# Editing a minibinder against a DUF538 protein

The target is a DUF538 domain-containing protein from Embryophyta.

Target sequence: MAEKQGAIVKKGHEEGLKMATSLLEEFGLPLGLLPLANVIEVGFVRATGYMWIMQEKKVEHDFKMISKLVGYSCDINGYIEKKRIKKLSGVKAKEFMMWPPVSEIKVDEAAPGKIHFKSLAGITKTFPVEAFALGQ

Starting binder: QRLPAYFNTKEEVVRFFRGSMIAAIRREARRRGLRLSEEEEEDAFSYIMEFVFFEFDQAGEKRYPSSKILRLADRGFRRFFRNQ

This is the structural model for those sequences.
Amino acid sequence: MAEKQGAIVKKGHEEGLKMATSLLEEFGLPLGLLPLANVIEVGFVRATGYMWIMQEKKVEHDFKMISKLVGYSCDINGYIEKKRIKKLSGVKAKEFMMWPPVSEIKVDEAAPGKIHFKSLAGITKTFPVEAFALGQ
Amino acid sequence: QRLPAYFNTKEEVVRFFRGSMIAAIRREARRRGLRLSEEEEEDAFSYIMEFVFFEFDQAGEKRYPSSKILRLADRGFRRFFRNQ
Repeated sequence: MAEKQGAIVKKGHEEGLKMATSLLEEFGLPLGLLPLANVIEVGFVRATGYMWIMQEKKVEHDFKMISKLVGYSCDINGYIEKKRIKKLSGVKAKEFMMWPPVSEIKVDEAAPGKIHFKSLAGITKTFPVEAFALGQ
Repeated sequence: QRLPAYFNTKEEVVRFFRGSMIAAIRREARRRGLRLSEEEEEDAFSYIMEFVFFEFDQAGEKRYPSSKILRLADRGFRRFFRNQ
């Protein structure tokens, strides 16, 4: 995979989760944003920001503060940068009887207490950033 | 299944139209020579329904007339495939 060239790769749940969490911290994203359960591998290409996460099973996580169920597939990938993940794949937020894919997550620069989720269709939903804190 | 004149909730709309819309998505993909996985078909359905519901939300409408759903779904369907 050309996108993975030059990546730092961590294998196993403990090392993978540590790397994913440290990337979120480095780029100013809430640490509970990616509640991974059974990580096989996490990779990151610093030159491009390309990041991928492989986990054994899909995870569905209930963000209780905002009453939102978010699904995390076995294969999550995207491009991470300061306060933003773009071209995101493998994350879907439940709406009614549907699971719209999330294409971008961004912490608001002007109002840093807000985080924005943009769907594949371009529809943006805004939430308090604390809803995605570690342990939520 | 009979088409009612309107639906009272977004959930009712989704439940009613899922099967027929996925079938239409599958047919259009085949016509274009595209191979969509089941997951990609569901993503297309969600895209179209998000487009439909956004339009109702912007108009402040609390009921979902079937004729308007069909017109908006056709627009969302065409928008989705234009971007393929």

Every structure and binding outcome here comes from computation rather than experiment.

## 1. E39R

What happens when the binder's E39, on helix 2, which forms a salt bridge with the target's K92, becomes arginine?

The edit is predicted to weaken binding greatly, so the starting design remains the running best. R39 only grazes K92. Reversing the charge probably turns an attraction into a repulsion.

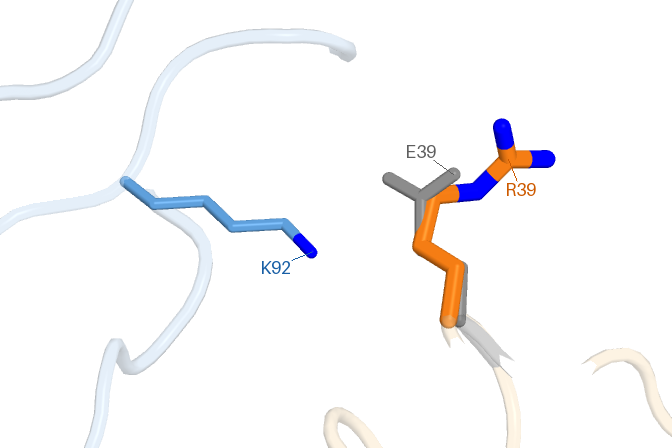
E39R, with the old side chain in gray, the new one in orange and the target's K92 in blue. Each close-up shows one of several predicted models, with close polar atoms joined by dashes; some don't hold up in repeat predictions, and the text doesn't count them.

## 2. E50R

On binder helix 2, E50 lies against the target's P100 and I123 and hydrogen-bonds to its S119. How does arginine fare here?

It is predicted to be very harmful and is dropped. The variant cannot be placed reliably on the target, so its contacts are unknown. Arginine may be too long, and its side chain cannot accept a hydrogen bond from serine as glutamate can.

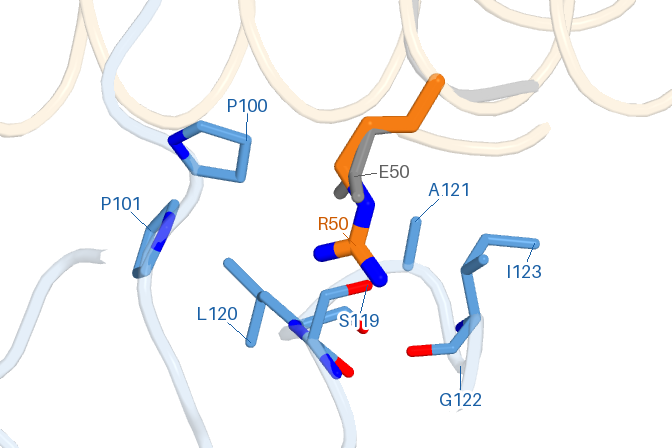
E50R laid onto the earlier design's pose, near target residues including P100, S119 and I123.

## 3. M49K

What does lysine do in place of the binder's M49, a helix 2 residue resting on the target's M98?

Binding is predicted to weaken sharply, and methionine stays. No trustworthy bound arrangement emerges. A likely cause is the cost of pulling a charge out of water and into a nonpolar contact.

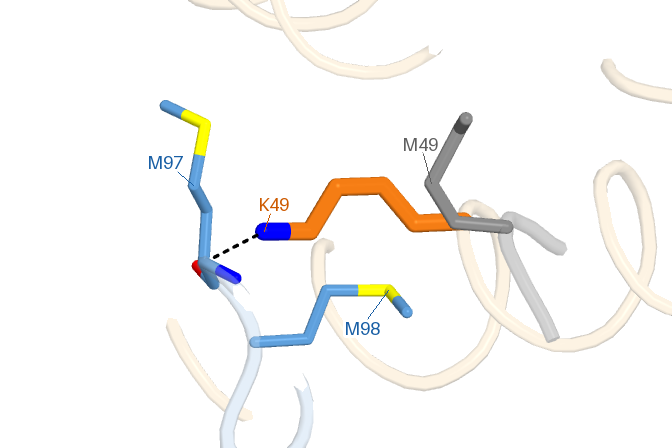
M49K beside the target's M97 and M98.

## 4. R79V

From binder helix 3, R79 hydrogen-bonds to the backbone of the target's A121. What follows from making it valine?

The edit is predicted to be harmless, but brings no gain and is not kept. V79 makes no lasting contact with the target, which suggests that the hydrogen bond contributes little.

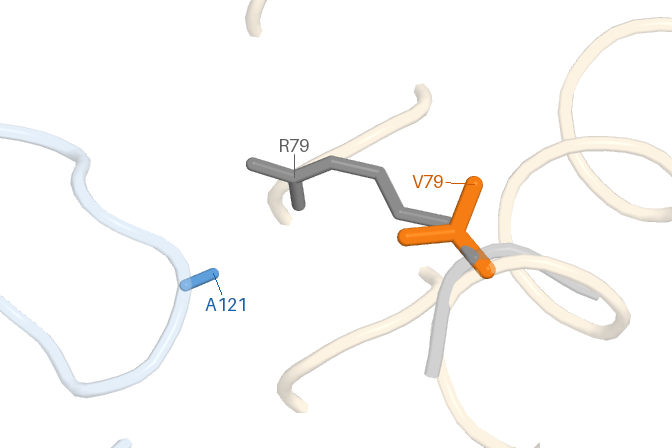
R79V near the target's A121.

## 5. F54Y

What if the binder's F54, which meets the target's I123 from helix 2, gains a hydroxyl as tyrosine?

Predicted binding is about the same, and the running best stands. Y54 still touches I123, presumably through the ring that both residues share.

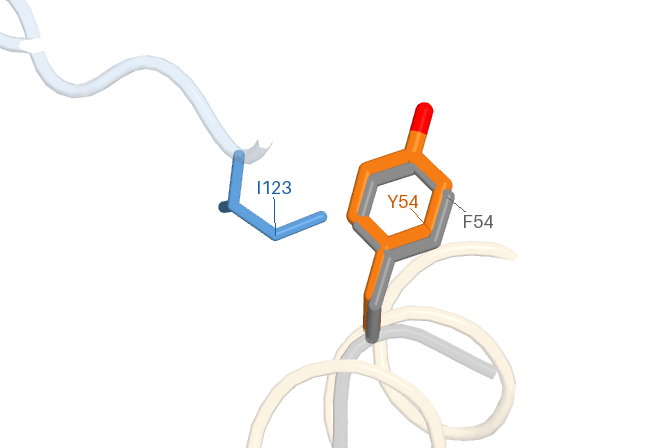
F54Y beside the target's I123.

## 6. R79H

How does histidine compare with the binder's R79 and its hydrogen bond to the target's A121 backbone?

This variant is predicted to be neutral and is set aside. Like valine, histidine has no consistent target contact, adding to the evidence that this link from helix 3 is dispensable.

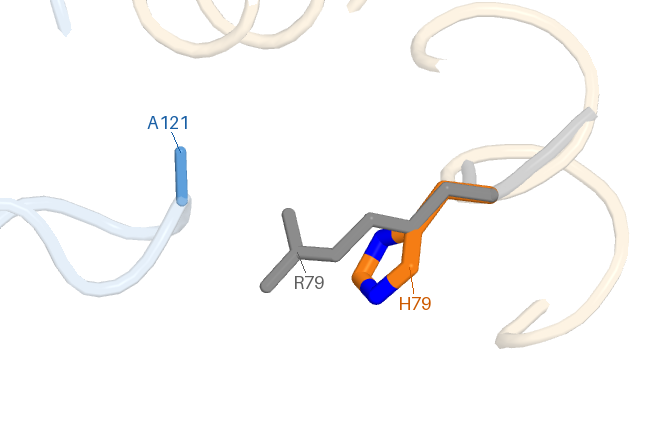
R79H near the target's A121.

## 7. F45L

The binder's F45, on helix 2, leans on the target's M98. What comes of trading its ring for leucine?

The trade is predicted to leave binding essentially unchanged, so F45 remains. L45 only brushes M98, which implies that close contact from this position is not essential.

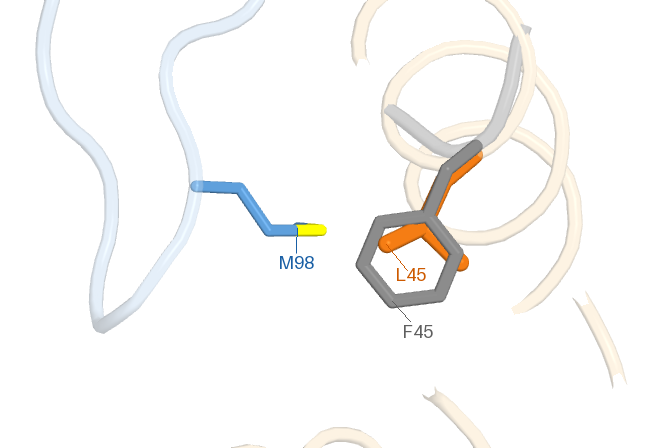
F45L beside the target's M98.

## 8. V14Y

What happens when V14, which touches the target's M98 from binder helix 1, grows into tyrosine?

The edit is predicted to weaken binding and is discarded. Y14 reaches the target's M97 as well as M98. However, the binder's R18 loses its hydrogen bond to the M97 backbone, while its F45 and S46 part from the target's M98 and P100, respectively. The bulky ring may prop the surfaces apart.

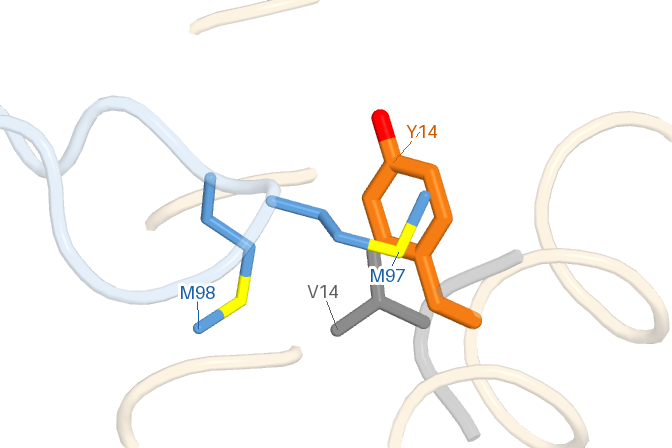
V14Y with the target's M97 and M98.

## 9. E55A

E55, on binder helix 2, has no regular contact with the target. Does shortening it to alanine matter?

It is predicted to make little difference and is not carried forward. A55 does not engage the target either, so the position probably lies outside the interface.

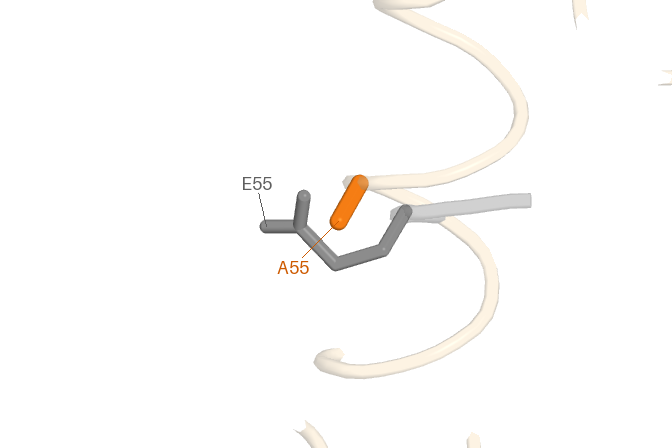
E55A, with no target residue close enough to draw.

## 10. M49F

How does phenylalanine fare at the binder's M49, where helix 2 meets the target's M98?

It is predicted to strengthen binding, and this variant becomes the running best. F49 keeps the same partner. A broad, rigid ring may cover M98 better than a flexible chain does, while preserving the nonpolar character that lysine removes.

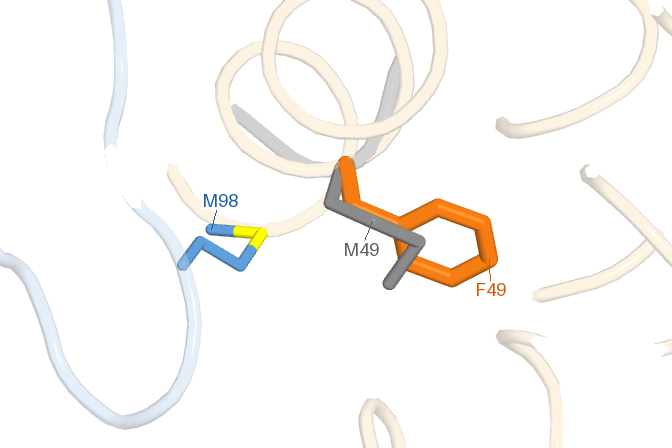
M49F beside the target's M98.

## 11. Y47R

The binder's Y47, on helix 2, sits against the target's L120 and A121. What does arginine do here?

A large loss of binding is predicted, and Y47 is retained. The variant's placement is too uncertain to read contacts from. This nonpolar stretch of loop plausibly suits an aromatic ring far better than a flexible, charged side chain.

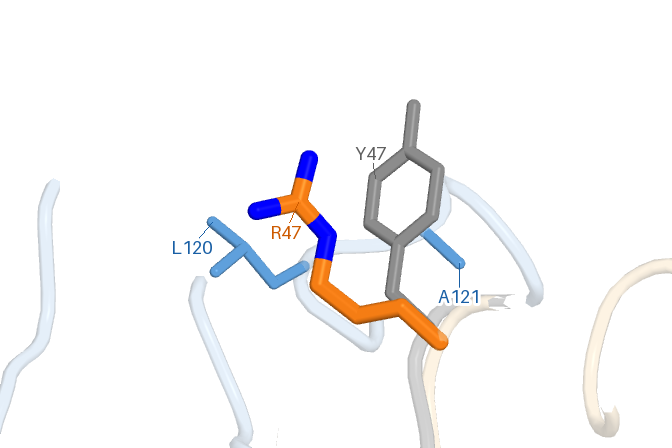
Y47R with the target's L120 and A121.

## 12. F45Y

What if the binder's F45, in contact with the target's M98, becomes tyrosine?

This is predicted to be harmful, so the running best holds. Y45 still meets M98, and the binder gains a V14 contact with the target's F96 and an S46 hydrogen bond to the target's W99 backbone. But binder residues E11, R18 and F49 lose their links to the target's F96, M97 backbone and M98, respectively. Since leucine is tolerated, the hydroxyl's extra length or polarity may be shifting the fit.

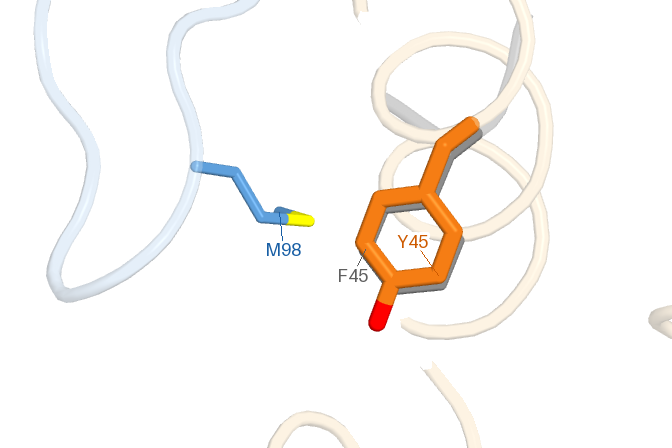
F45Y beside the target's M98.

## 13. K10N

On binder helix 1, K10 lies along the target's F96. What is the effect of asparagine?

The edit is predicted to be harmless, with no benefit, and is left out. N10 also touches F96, so the contact seems to need neither lysine's charge nor its length.

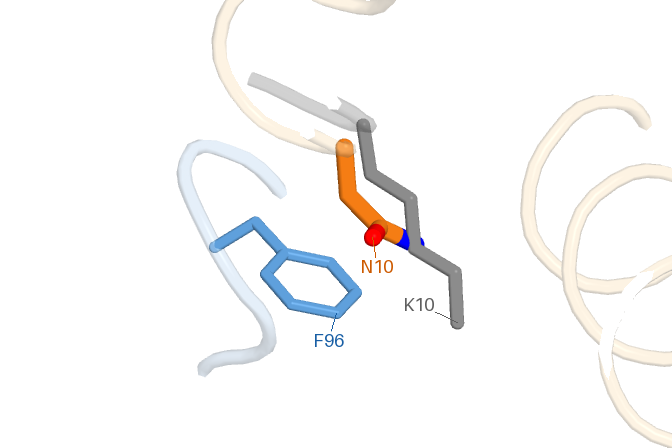
K10N beside the target's F96.

## 14. E50D

What happens if the binder's E50, which touches the target's P100 and I123 and hydrogen-bonds to its S119, is shortened to aspartate?

Binding is predicted to weaken, and glutamate stays. D50 holds on to S119 and I123 but loses P100. Together with the arginine result, this suggests that the site favors both an acidic tip and glutamate's reach.

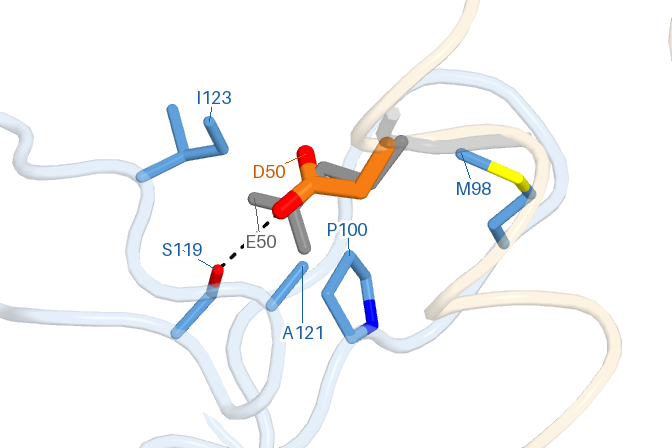
E50D among target residues including P100, S119 and I123.

## 15. R15F

The binder's R15 rests on the target's M97 from helix 1. How does phenylalanine compare?

The two are predicted to bind about equally well, so R15 remains. F15 also contacts M97. Arginine's hydrocarbon stem and an aromatic ring may offer similarly useful surfaces.

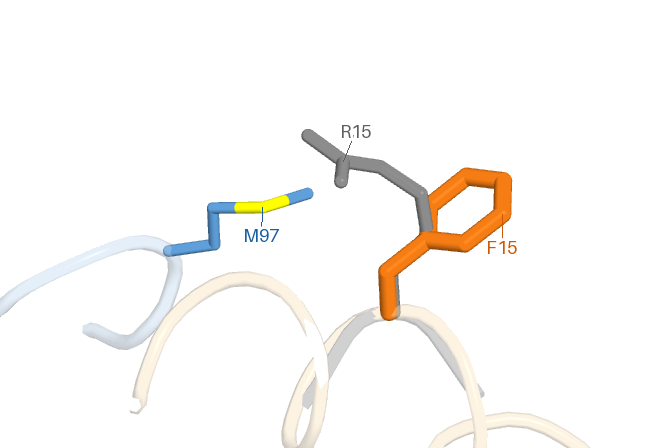
R15F beside the target's M97.

## 16. F53Y

In the running best, F53 on binder helix 2 touches the target's M98. What does tyrosine bring?

It is predicted to weaken binding severely and is rejected. Y53 keeps M98 and adds the target's F96, so the contacts do not explain the loss. One possibility is that the hydroxyl is buried without a hydrogen-bond partner.

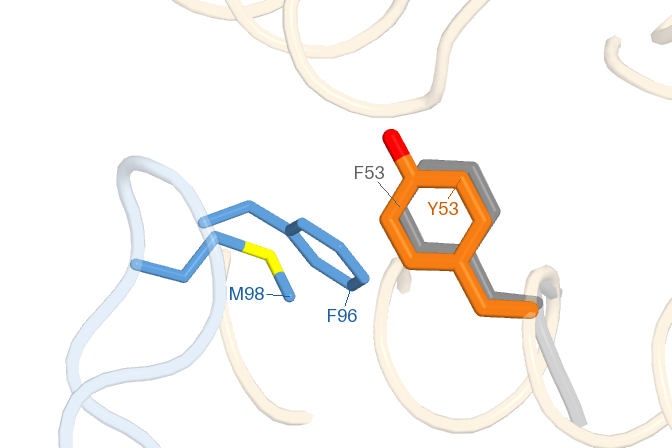
F53Y with the target's F96 and M98.

## 17. E39D

What follows when the binder's E39, salt-bridged to the target's K92, becomes aspartate?

The edit is predicted to be harmful and is not adopted. D39 scarcely reaches K92, and the binder's E11, V14 and S46 lose touch with the target's F96, M97 and P100, respectively. The bridge apparently needs glutamate's length as well as its negative charge.

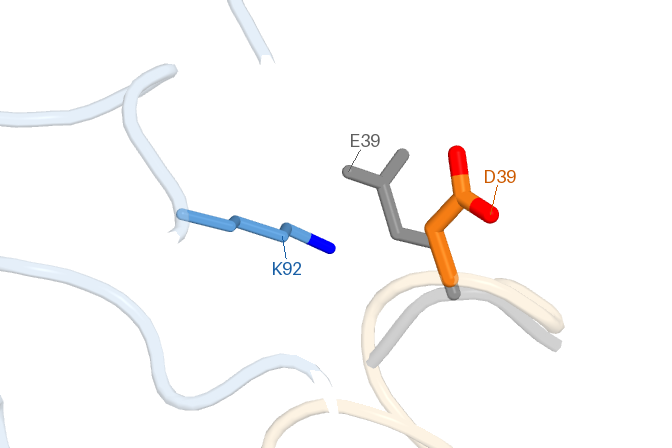
E39D near the target's K92.

## 18. F51L

F51, on binder helix 2, makes only glancing contact with the target's I123. What does leucine do in its place?

It is predicted to be helpful, and F51L joins M49F in the running best. L51 settles against the target's A121. The smaller, branched side chain may fit beside this loop more easily than the ring does.

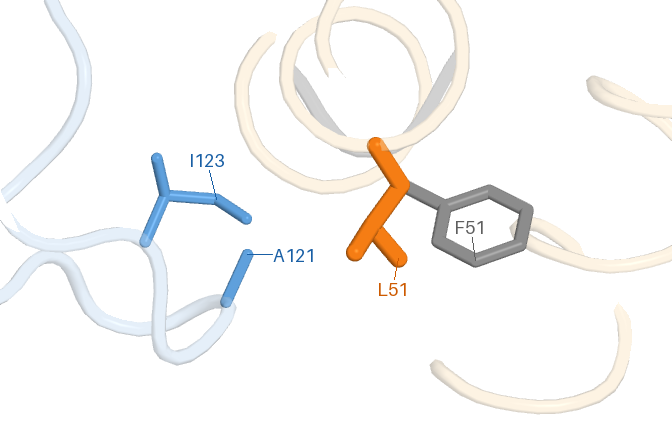
F51L with the target's A121 and I123.

## 19. S46A

What if the binder's S46, which lies against the target's P100 from helix 2, becomes alanine?

Binding is predicted to strengthen, and the edit is carried forward. A46 still contacts P100. Proline's nonpolar ring probably suits a methyl group better than a hydroxyl, which must shed water to sit there.

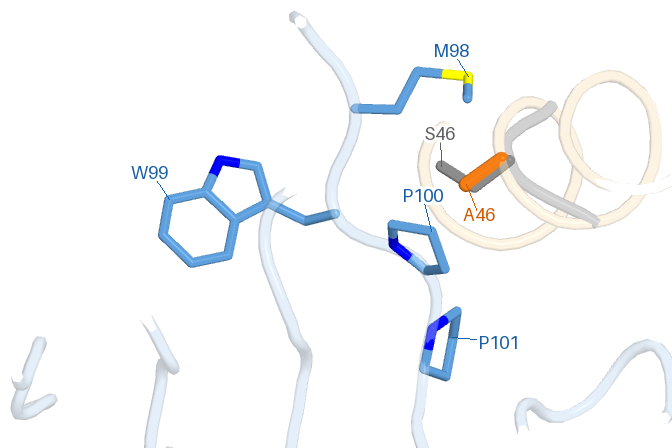
S46A with the target's M98, W99, P100 and P101.

## Which design is best overall?

The best design combines S46A/M49F/F51L, all on helix 2, and is predicted to bind far more strongly than the starting design, with a confidently modelled interface.

Final binder: QRLPAYFNTKEEVVRFFRGSMIAAIRREARRRGLRLSEEEEEDAFAYIFELVFFEFDQAGEKRYPSSKILRLADRGFRRFFRNQ

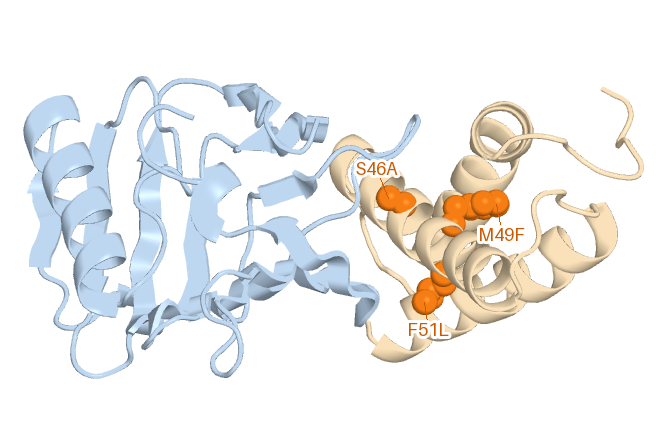
The final complex, with the target in pale blue, the binder in pale orange and the side chains that differ from the start as orange spheres.

## What does this target want from a binder?

The predictions favor a largely nonpolar face on binder helix 2, fitted to the target's loops. Phenylalanines at binder positions 45, 49 and 53 gather around the target's M98, with leucine tolerated at 45 and a compact V14 joining from helix 1. The binder's small A46 suits the target's P100, its aromatic Y47 covers the target's L120 and A121, and its L51 also meets A121.

They also favor full-length glutamates at two binder positions: 39, for the salt bridge to the target's K92, and 50, for the hydrogen bond to the target's S119 and contact with P100. Binder positions 10, 15, 54, 55 and 79 tolerate the replacements tried, without gain.

To preserve predicted binding, avoid positive charge at binder positions 39, 47, 49 and 50, aspartate at 39 and 50, and tyrosine at 14, 45 and 53, where the binder closes around the target's M98.